Biochemist: A methionine sits in a loop of our target, with its backbone open to hydrogen bonding. The protein is the Gene Transfer Agent NlpC/P60 family peptidase ORFG14 from Sporomusa ovata, or possibly one domain of it, and the binder is a nanobody.

The target sequence is: MIGEKIVVEAREWVGTKWQHQASLKGVATDCVGLIRGVYTTVTGRPVESDTDYHRMPVPGREKRLQEELSNYAAMVEIANRQPGDVLLFSFSNGTSNHVGIYAGEDRFIHAWADVHKVVEMPLSPAWLRSLRNVFRIPEAD

The starting nanobody is: QVQLQESGGGLVQAGGSLRLSCAASGNTRSVKVMGWYRQAPGKEREFVAAISWAGSTVYADSVKGRFTISRDNAKNTVYLQMNSLKPEDTAVYYCASGNGSYWGQGTQVTVSS

Here is the predicted structure of the unmutated complex.
Amino acid sequence: MIGEKIVVEAREWVGTKWQHQASLKGVATDCVGLIRGVYTTVTGRPVESDTDYHRMPVPGREKRLQEELSNYAAMVEIANRQPGDVLLFSFSNGTSNHVGIYAGEDRFIHAWADVHKVVEMPLSPAWLRSLRNVFRIPEAD
Amino acid sequence: QVQLQESGGGLVQAGGSLRLSCAASGNTRSVKVMGWYRQAPGKEREFVAAISWAGSTVYADSVKGRFTISRDNAKNTVYLQMNSLKPEDTAVYYCASGNGSYWGQGTQVTVSS
Repeated sequence: MIGEKIVVEAREWVGTKWQHQASLKGVATDCVGLIRGVYTTVTGRPVESDTDYHRMPVPGREKRLQEELSNYAAMVEIANRQPGDVLLFSFSNGTSNHVGIYAGEDRFIHAWADVHKVVEMPLSPAWLRSLRNVFRIPEAD
Repeated sequence: QVQLQESGGGLVQAGGSLRLSCAASGNTRSVKVMGWYRQAPGKEREFVAAISWAGSTVYADSVKGRFTISRDNAKNTVYLQMNSLKPEDTAVYYCASGNGSYWGQGTQVTVSS
């Protein structure tokens, strides 16, 4: 299923250096760039508007990132998250947003600026408390 | 600003079929993934199915093989064909943008045994 392919591809990005507005496997990426790169590789389809994607929301609010995700994925229940789903985290009362890819077994893959690279790590209680939405990518055919 | 309007709900016997429609108007270019959600009395709203602009689909496990989502991009309309309906499918069905920012008013589907 596409979710399994997404996880396999996302794991190939682990170790990619963190860089704002980058999306190049093995070279540099940010959290949104990881999602975009994995999507393009797995589906063979371009992300719908680079300019809209690379323009951070002008108040940088969760709602704008959530609206941009509507070009790729549909919201599902947090409890029904499955491998390959996109996780949306929100911090600082919604003024700071982050995304990652659920890998199953309470683990996720994300480009994390604090550690300067893409990592796979446990979806700890602290991360779970910040988890706002889960999105599933539709499968072709 | 996008407005969503569902139609096609009703009463049907178990084993029967219904087709729901969702007409979108307004700035529909800002919403490419559309979906159906449902809420039964006393339960949380749950995901049913979604479709991208390009026609890629995803379904909740509980409806796979019985429900089919489709769209007509020229009419800005999304459809849910529901076959082999069960009493457990009884709910208010909502059309929504994939990100959950826009919702219709809902249409009641009741499946009698």

How do they meet?

Structural biologist: All structures and effects on binding here are computed predictions, not measurements. Numbering runs sequentially along each chain, without an antibody scheme.

That methionine is the target's M75, and its backbone hydrogen-bonds to the binder's framework Y37 and CDR3 G98. Framework F47 rests against target V76, while K32 and V33 in CDR1 cover the target stretch from S70 to A74. In CDR2, T57 pairs backbones with target E139, and V58 lies against target R136 and P138.

Biochemist: What happens in the first step, with W53R, S56G and G100L?

Structural biologist: It comes out ahead in the prediction and becomes the running best. In CDR2, S56 gives up a hydrogen bond to target R45 and packing against P138, leaving a glycine that grazes target P138, E139 and D141. Binder position 53 has no lasting contact either way, and position 100 in CDR3 still only brushes target M75. These contacts don't explain the gain, and no single mutation can take the credit.

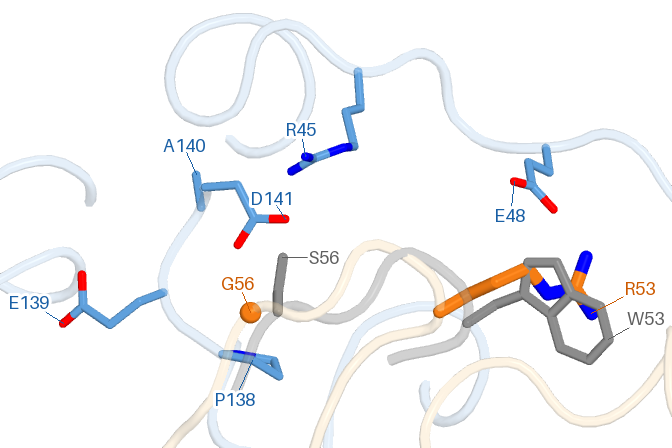
S56G and W53R near target R45, P138, E139 and D141, with old side chains in gray, new ones in orange and target residues in blue. The close-ups each come from a single predicted structure, whose polar contacts are dashed; the text follows the consensus of the predictions, so the two can differ.

Biochemist: From there, what about G55P, T57G and L100F?

Structural biologist: That variant comes out far behind in the prediction. In the running best, binder G55 skims target D141, T57 bonds to the backbone of target E139, and L100 brushes target M75. The variant has no reliable placement. Proline restricts a backbone and glycine loosens it, so CDR2 may change shape, though L100F could also contribute.

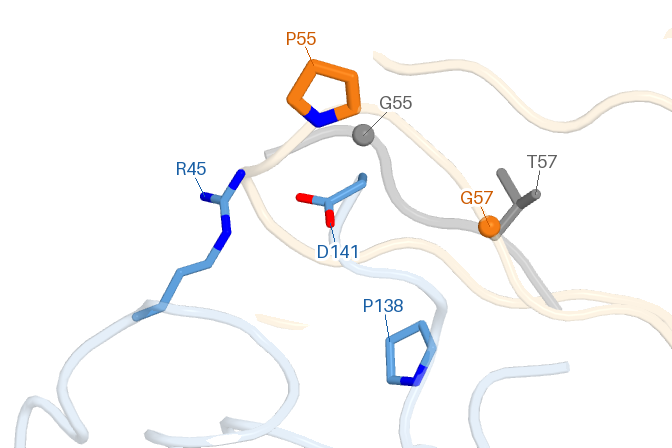
G55P and T57G beside target R45, P138 and D141.

Biochemist: How do K32L, G55L and N99V fare?

Structural biologist: They come out behind. Binder K32 has a salt bridge to target E48 and leans on N71, whereas leucine rests on target Y72. In CDR3, N99V trades target E67 and S70 for M75, and in CDR2, L55 finds no steady partner. Binder F47 picks up target A74 as V33 loses it, and G98 loses its backbone bond to target M75. The new nonpolar contacts may not repay the lost polar ones.

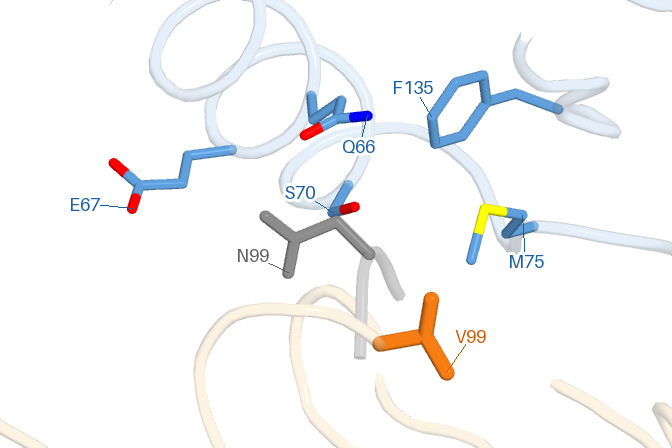
N99V among target E67, S70 and M75.

Biochemist: And S30V and V33F in CDR1, with A54V in CDR2?

Structural biologist: The prediction puts them behind. Binder F33 reaches target N71 and P138 but leaves A74, V54 settles against target R45, and V30 loses a faint touch with target N71. Despite new packing on target A74 elsewhere, CDR3 loses its backbone bond to target M75 and its packing on S70. Binder E46 also nears the like charge of target E77. Added bulk may unsettle the wider interface.

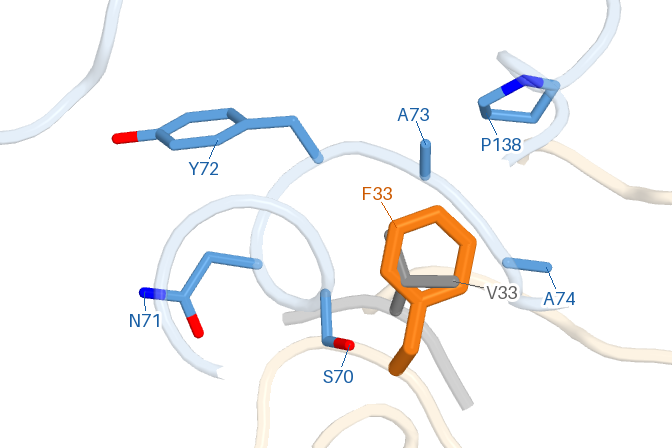
V33F with target N71, Y72, A73, A74 and P138.

Biochemist: What comes of K32L, G56R and T57Y?

Structural biologist: This step comes out far behind, with no dependable model of the complex. It removes the lysine that pairs with target E48 and enlarges two CDR2 residues beside target E139. Lost charge pairing and crowding are both plausible, but this step can't separate them.

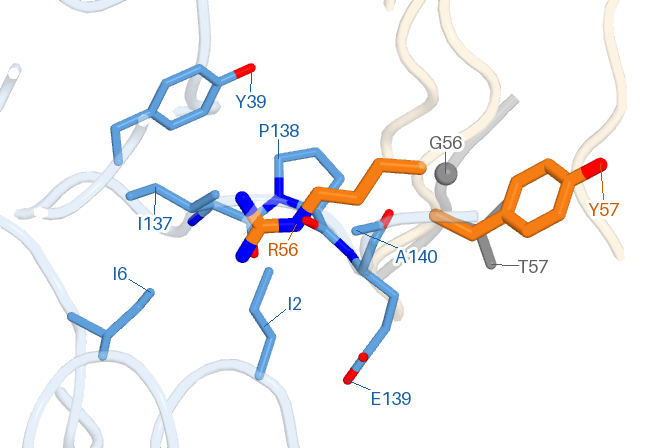
G56R and T57Y laid onto the earlier design's pose, near target I137, P138, E139 and A140.

Biochemist: What does A54S do alone?

Structural biologist: It comes out behind in the prediction. The binder's alanine only skims target R45 and D141, while serine hydrogen-bonds to R45. That contact doesn't explain the loss, but it shows that an added hydrogen bond needn't improve a design.

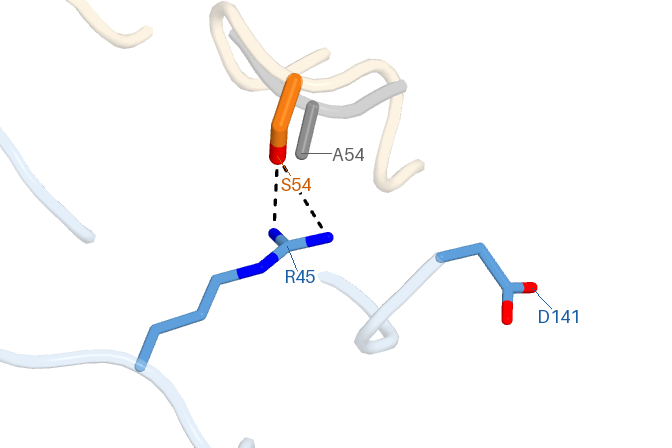
A54S beside target R45 and D141.

Biochemist: And V58T alone?

Structural biologist: That comes out ahead and joins the running best. Threonine lies against target R136 and P138, just as valine does. It keeps the branched shape but swaps a methyl for a hydroxyl, which may suit the surroundings of a charged arginine, although no new hydrogen bond appears.

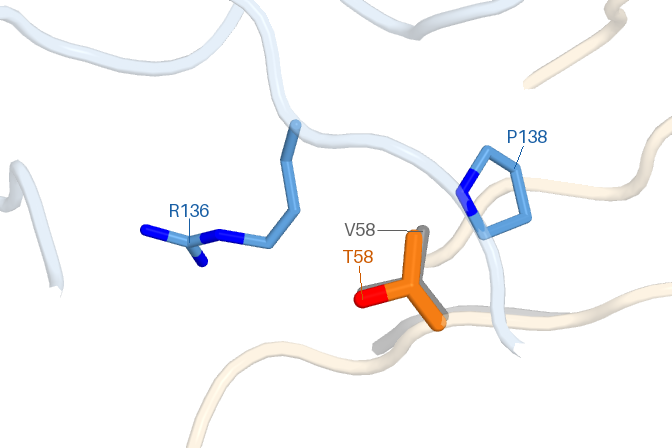
V58T against target R136 and P138.

Biochemist: Where do A54R, N99S and L100G land?

Structural biologist: About level in the prediction, so they aren't kept. Binder S99 stays against target S70 and adds a hydrogen bond to it. R54 makes fuller contact with target R45 but brings positive charges together. Removing L100 gives up the packing it now has on target M75, and binder D61 loses a hydrogen bond to target Q82. Gains and losses may cancel.

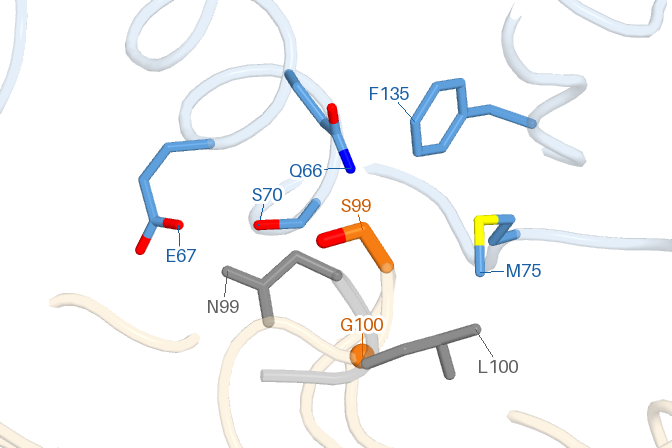
N99S and L100G near target S70, M75 and F135.

Biochemist: What about G56T?

Structural biologist: It comes out far behind. The binder's glycine fits lightly against target P138, E139 and D141, and with threonine the nanobody can't be placed reliably. This mutation is isolated, so position 56 is responsible. I infer either limited room or a loop shape that a branched residue adopts poorly.

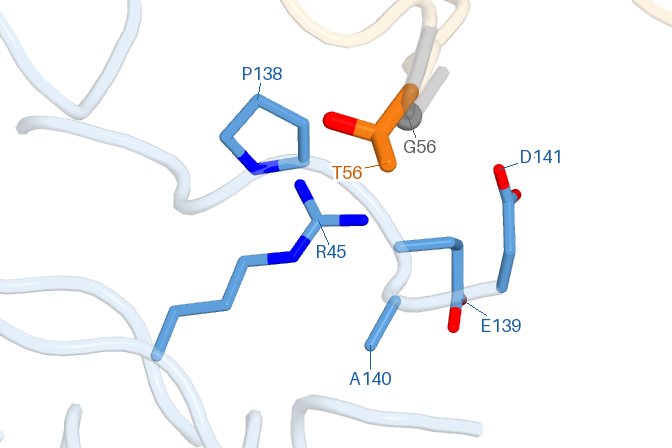
G56T next to target P138, E139 and D141.

Biochemist: How does the step with T58Q, G98M and L100W go?

Structural biologist: The prediction leaves it far behind, again without a trustworthy arrangement. Beforehand, binder T58 rests on target R136 and P138, L100 rests on target M75, and G98 sits just within reach of target S70, A73, A74, M75 and F135. Every replacement is larger, so crowding is plausible, but I can't assign it to one.

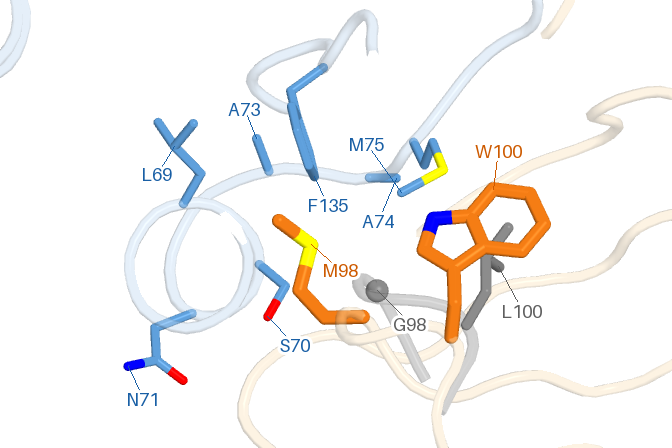
G98M and L100W laid onto the earlier design's pose, among target S70, A74, M75 and F135.

Biochemist: And S52G, G56S and G98T?

Structural biologist: Together they come out far behind. Binder S52 and G56 lightly touch target P138 in the running best, and G98 lies by target M75, but the variant's placement is too uncertain to read. The starting design does dock with S56, so that serine alone may not account for this.

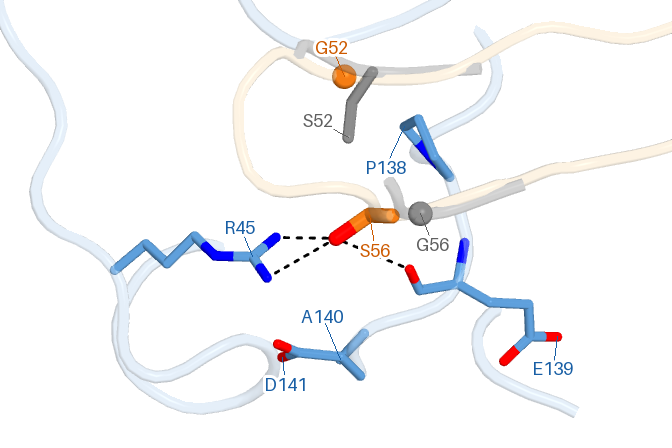
G56S and S52G near target R45, P138 and D141.

Biochemist: What does G56R do by itself?

Structural biologist: It comes out far behind in the prediction. Glycine's light contacts with target P138, E139 and D141 give way to no credible complex. Arginine might seem a natural partner for those acidic residues, but room or backbone shape appears to matter more. This mutation could also be enough to explain the earlier result with K32L and T57Y.

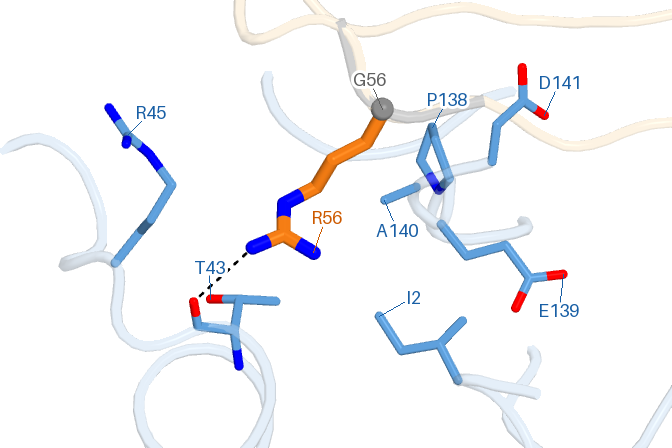
G56R with target R45, P138, E139 and D141.

Biochemist: And next door, G55H?

Structural biologist: That comes out about level, and the running best keeps G55. The glycine just reaches target D141, while histidine has no consistent contact. Its side chain may point clear of the target, which would explain why it is tolerated.

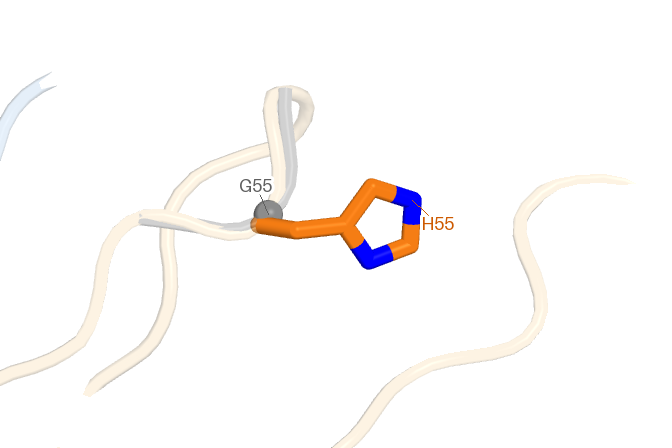
G55H, with no target residue close enough to be drawn.

Biochemist: What happens with M34L, A54S and Y59E?

Structural biologist: They come out ahead in the prediction, and all three are carried forward. Neither position 34 in CDR1 nor 59 in CDR2 holds a target contact before or after. Binder S54 grazes target R45, as alanine does, and also D141. The gains appear elsewhere: binder K32, V33 and Y37 add packing on target Y72, P138 and M75, respectively. Since A54S alone falls behind on an earlier design, the other mutations or the combination may help indirectly by adjusting how the nanobody sits.

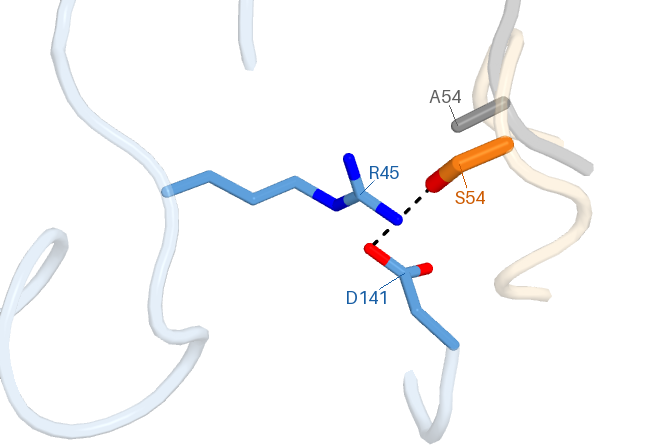
A54S with target R45 and D141 nearby.

Biochemist: How about S52G, S54N and N99D?

Structural biologist: That set comes out far behind, and the nanobody shifts. Binder N99 now hydrogen-bonds to target S70 and N71, but aspartate keeps only the packing on S70, perhaps because its side chain can't donate a hydrogen bond. S52G reduces packing on target P138 to a graze. Although N54 lies against target R45, binder K32 loses target Y72 and V33 loses target P138. Any of these changes could contribute.

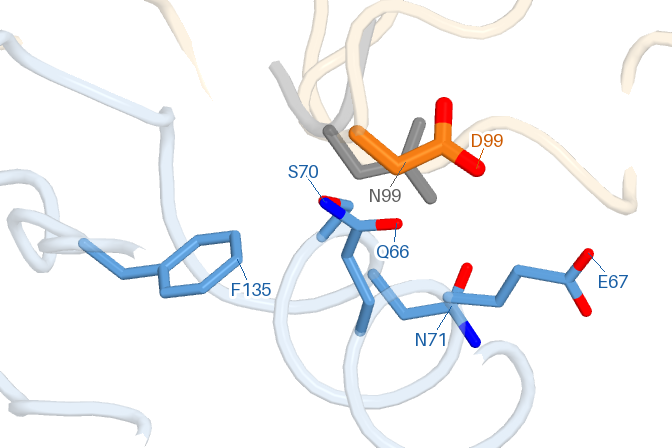
N99D beside target E67, S70 and N71.

Biochemist: And V33I, S52V and G56L?

Structural biologist: They come out far behind in the prediction, with the nanobody docked differently. Binder I33 keeps target Y72 but loses A73 and P138. V52 leaves target P138 for P46 and E48. L56 also meets target P46, giving up the backbone hydrogen bond that G56 now makes to target D141. The larger side chains may not fit the earlier arrangement.

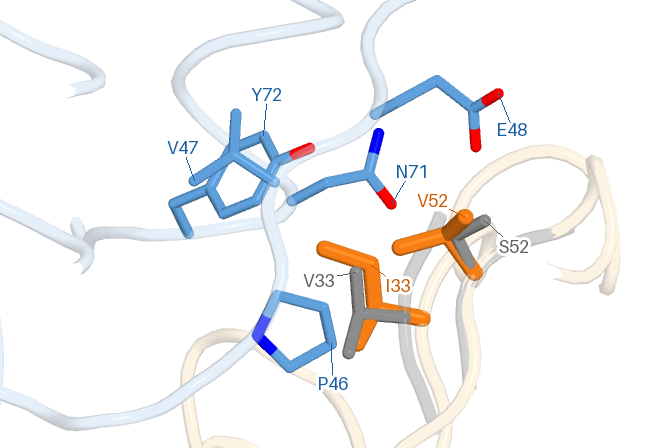
V33I and S52V near target P46, E48 and Y72, with the old binder laid onto the new pose.

Biochemist: Which design is best overall?

Structural biologist: The one carrying M34L, W53R, A54S, S56G, V58T, Y59E and G100L. It comes out far ahead of the start in the prediction, with a confidently modelled interface.

Its sequence is: QVQLQESGGGLVQAGGSLRLSCAASGNTRSVKVLGWYRQAPGKEREFVAAISRSGGTTEADSVKGRFTISRDNAKNTVYLQMNSLKPEDTAVYYCASGNLSYWGQGTQVTVSS

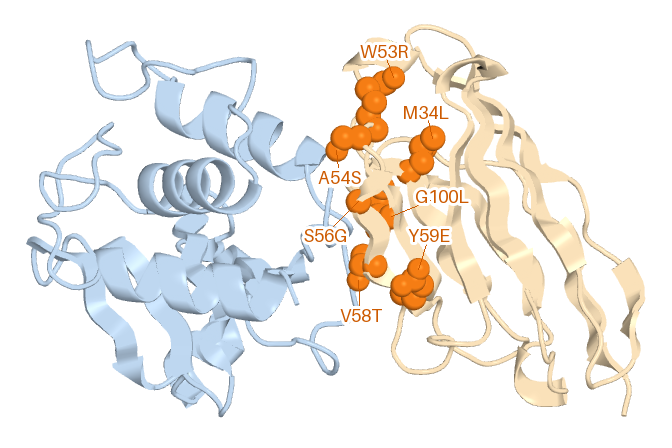
The whole final complex, with the target in pale blue, the binder in pale orange and side chains that differ from the start as orange spheres.

Biochemist: So what does this target want from a binder?

Structural biologist: The predictions favor backbone hydrogen bonds and compact side chains along two target stretches. Around target M75, binder Y37 and G98 bond to its backbone, while Y37 and L100 pack against it. The aromatic binder F47 covers target V76 and bonds through its backbone to E77. Along target R136 to D141, they favor a small S52 against P138, threonine over valine at binder position 58, and backbone bonds from binder G56 and T57 to target D141 and E139.

Around these, they favor a positive K32 for target E48, a modest nonpolar V33 for target Y72, A73 and P138, and a neutral hydrogen-bonding residue such as N99 for target S70 and N71.

The clearest thing to avoid is a branched or long side chain at binder position 56. Enlarging binder V33 or G98, removing the charge of K32 and making position 99 acidic or nonpolar also look unfavorable, though that evidence comes only from combined mutations.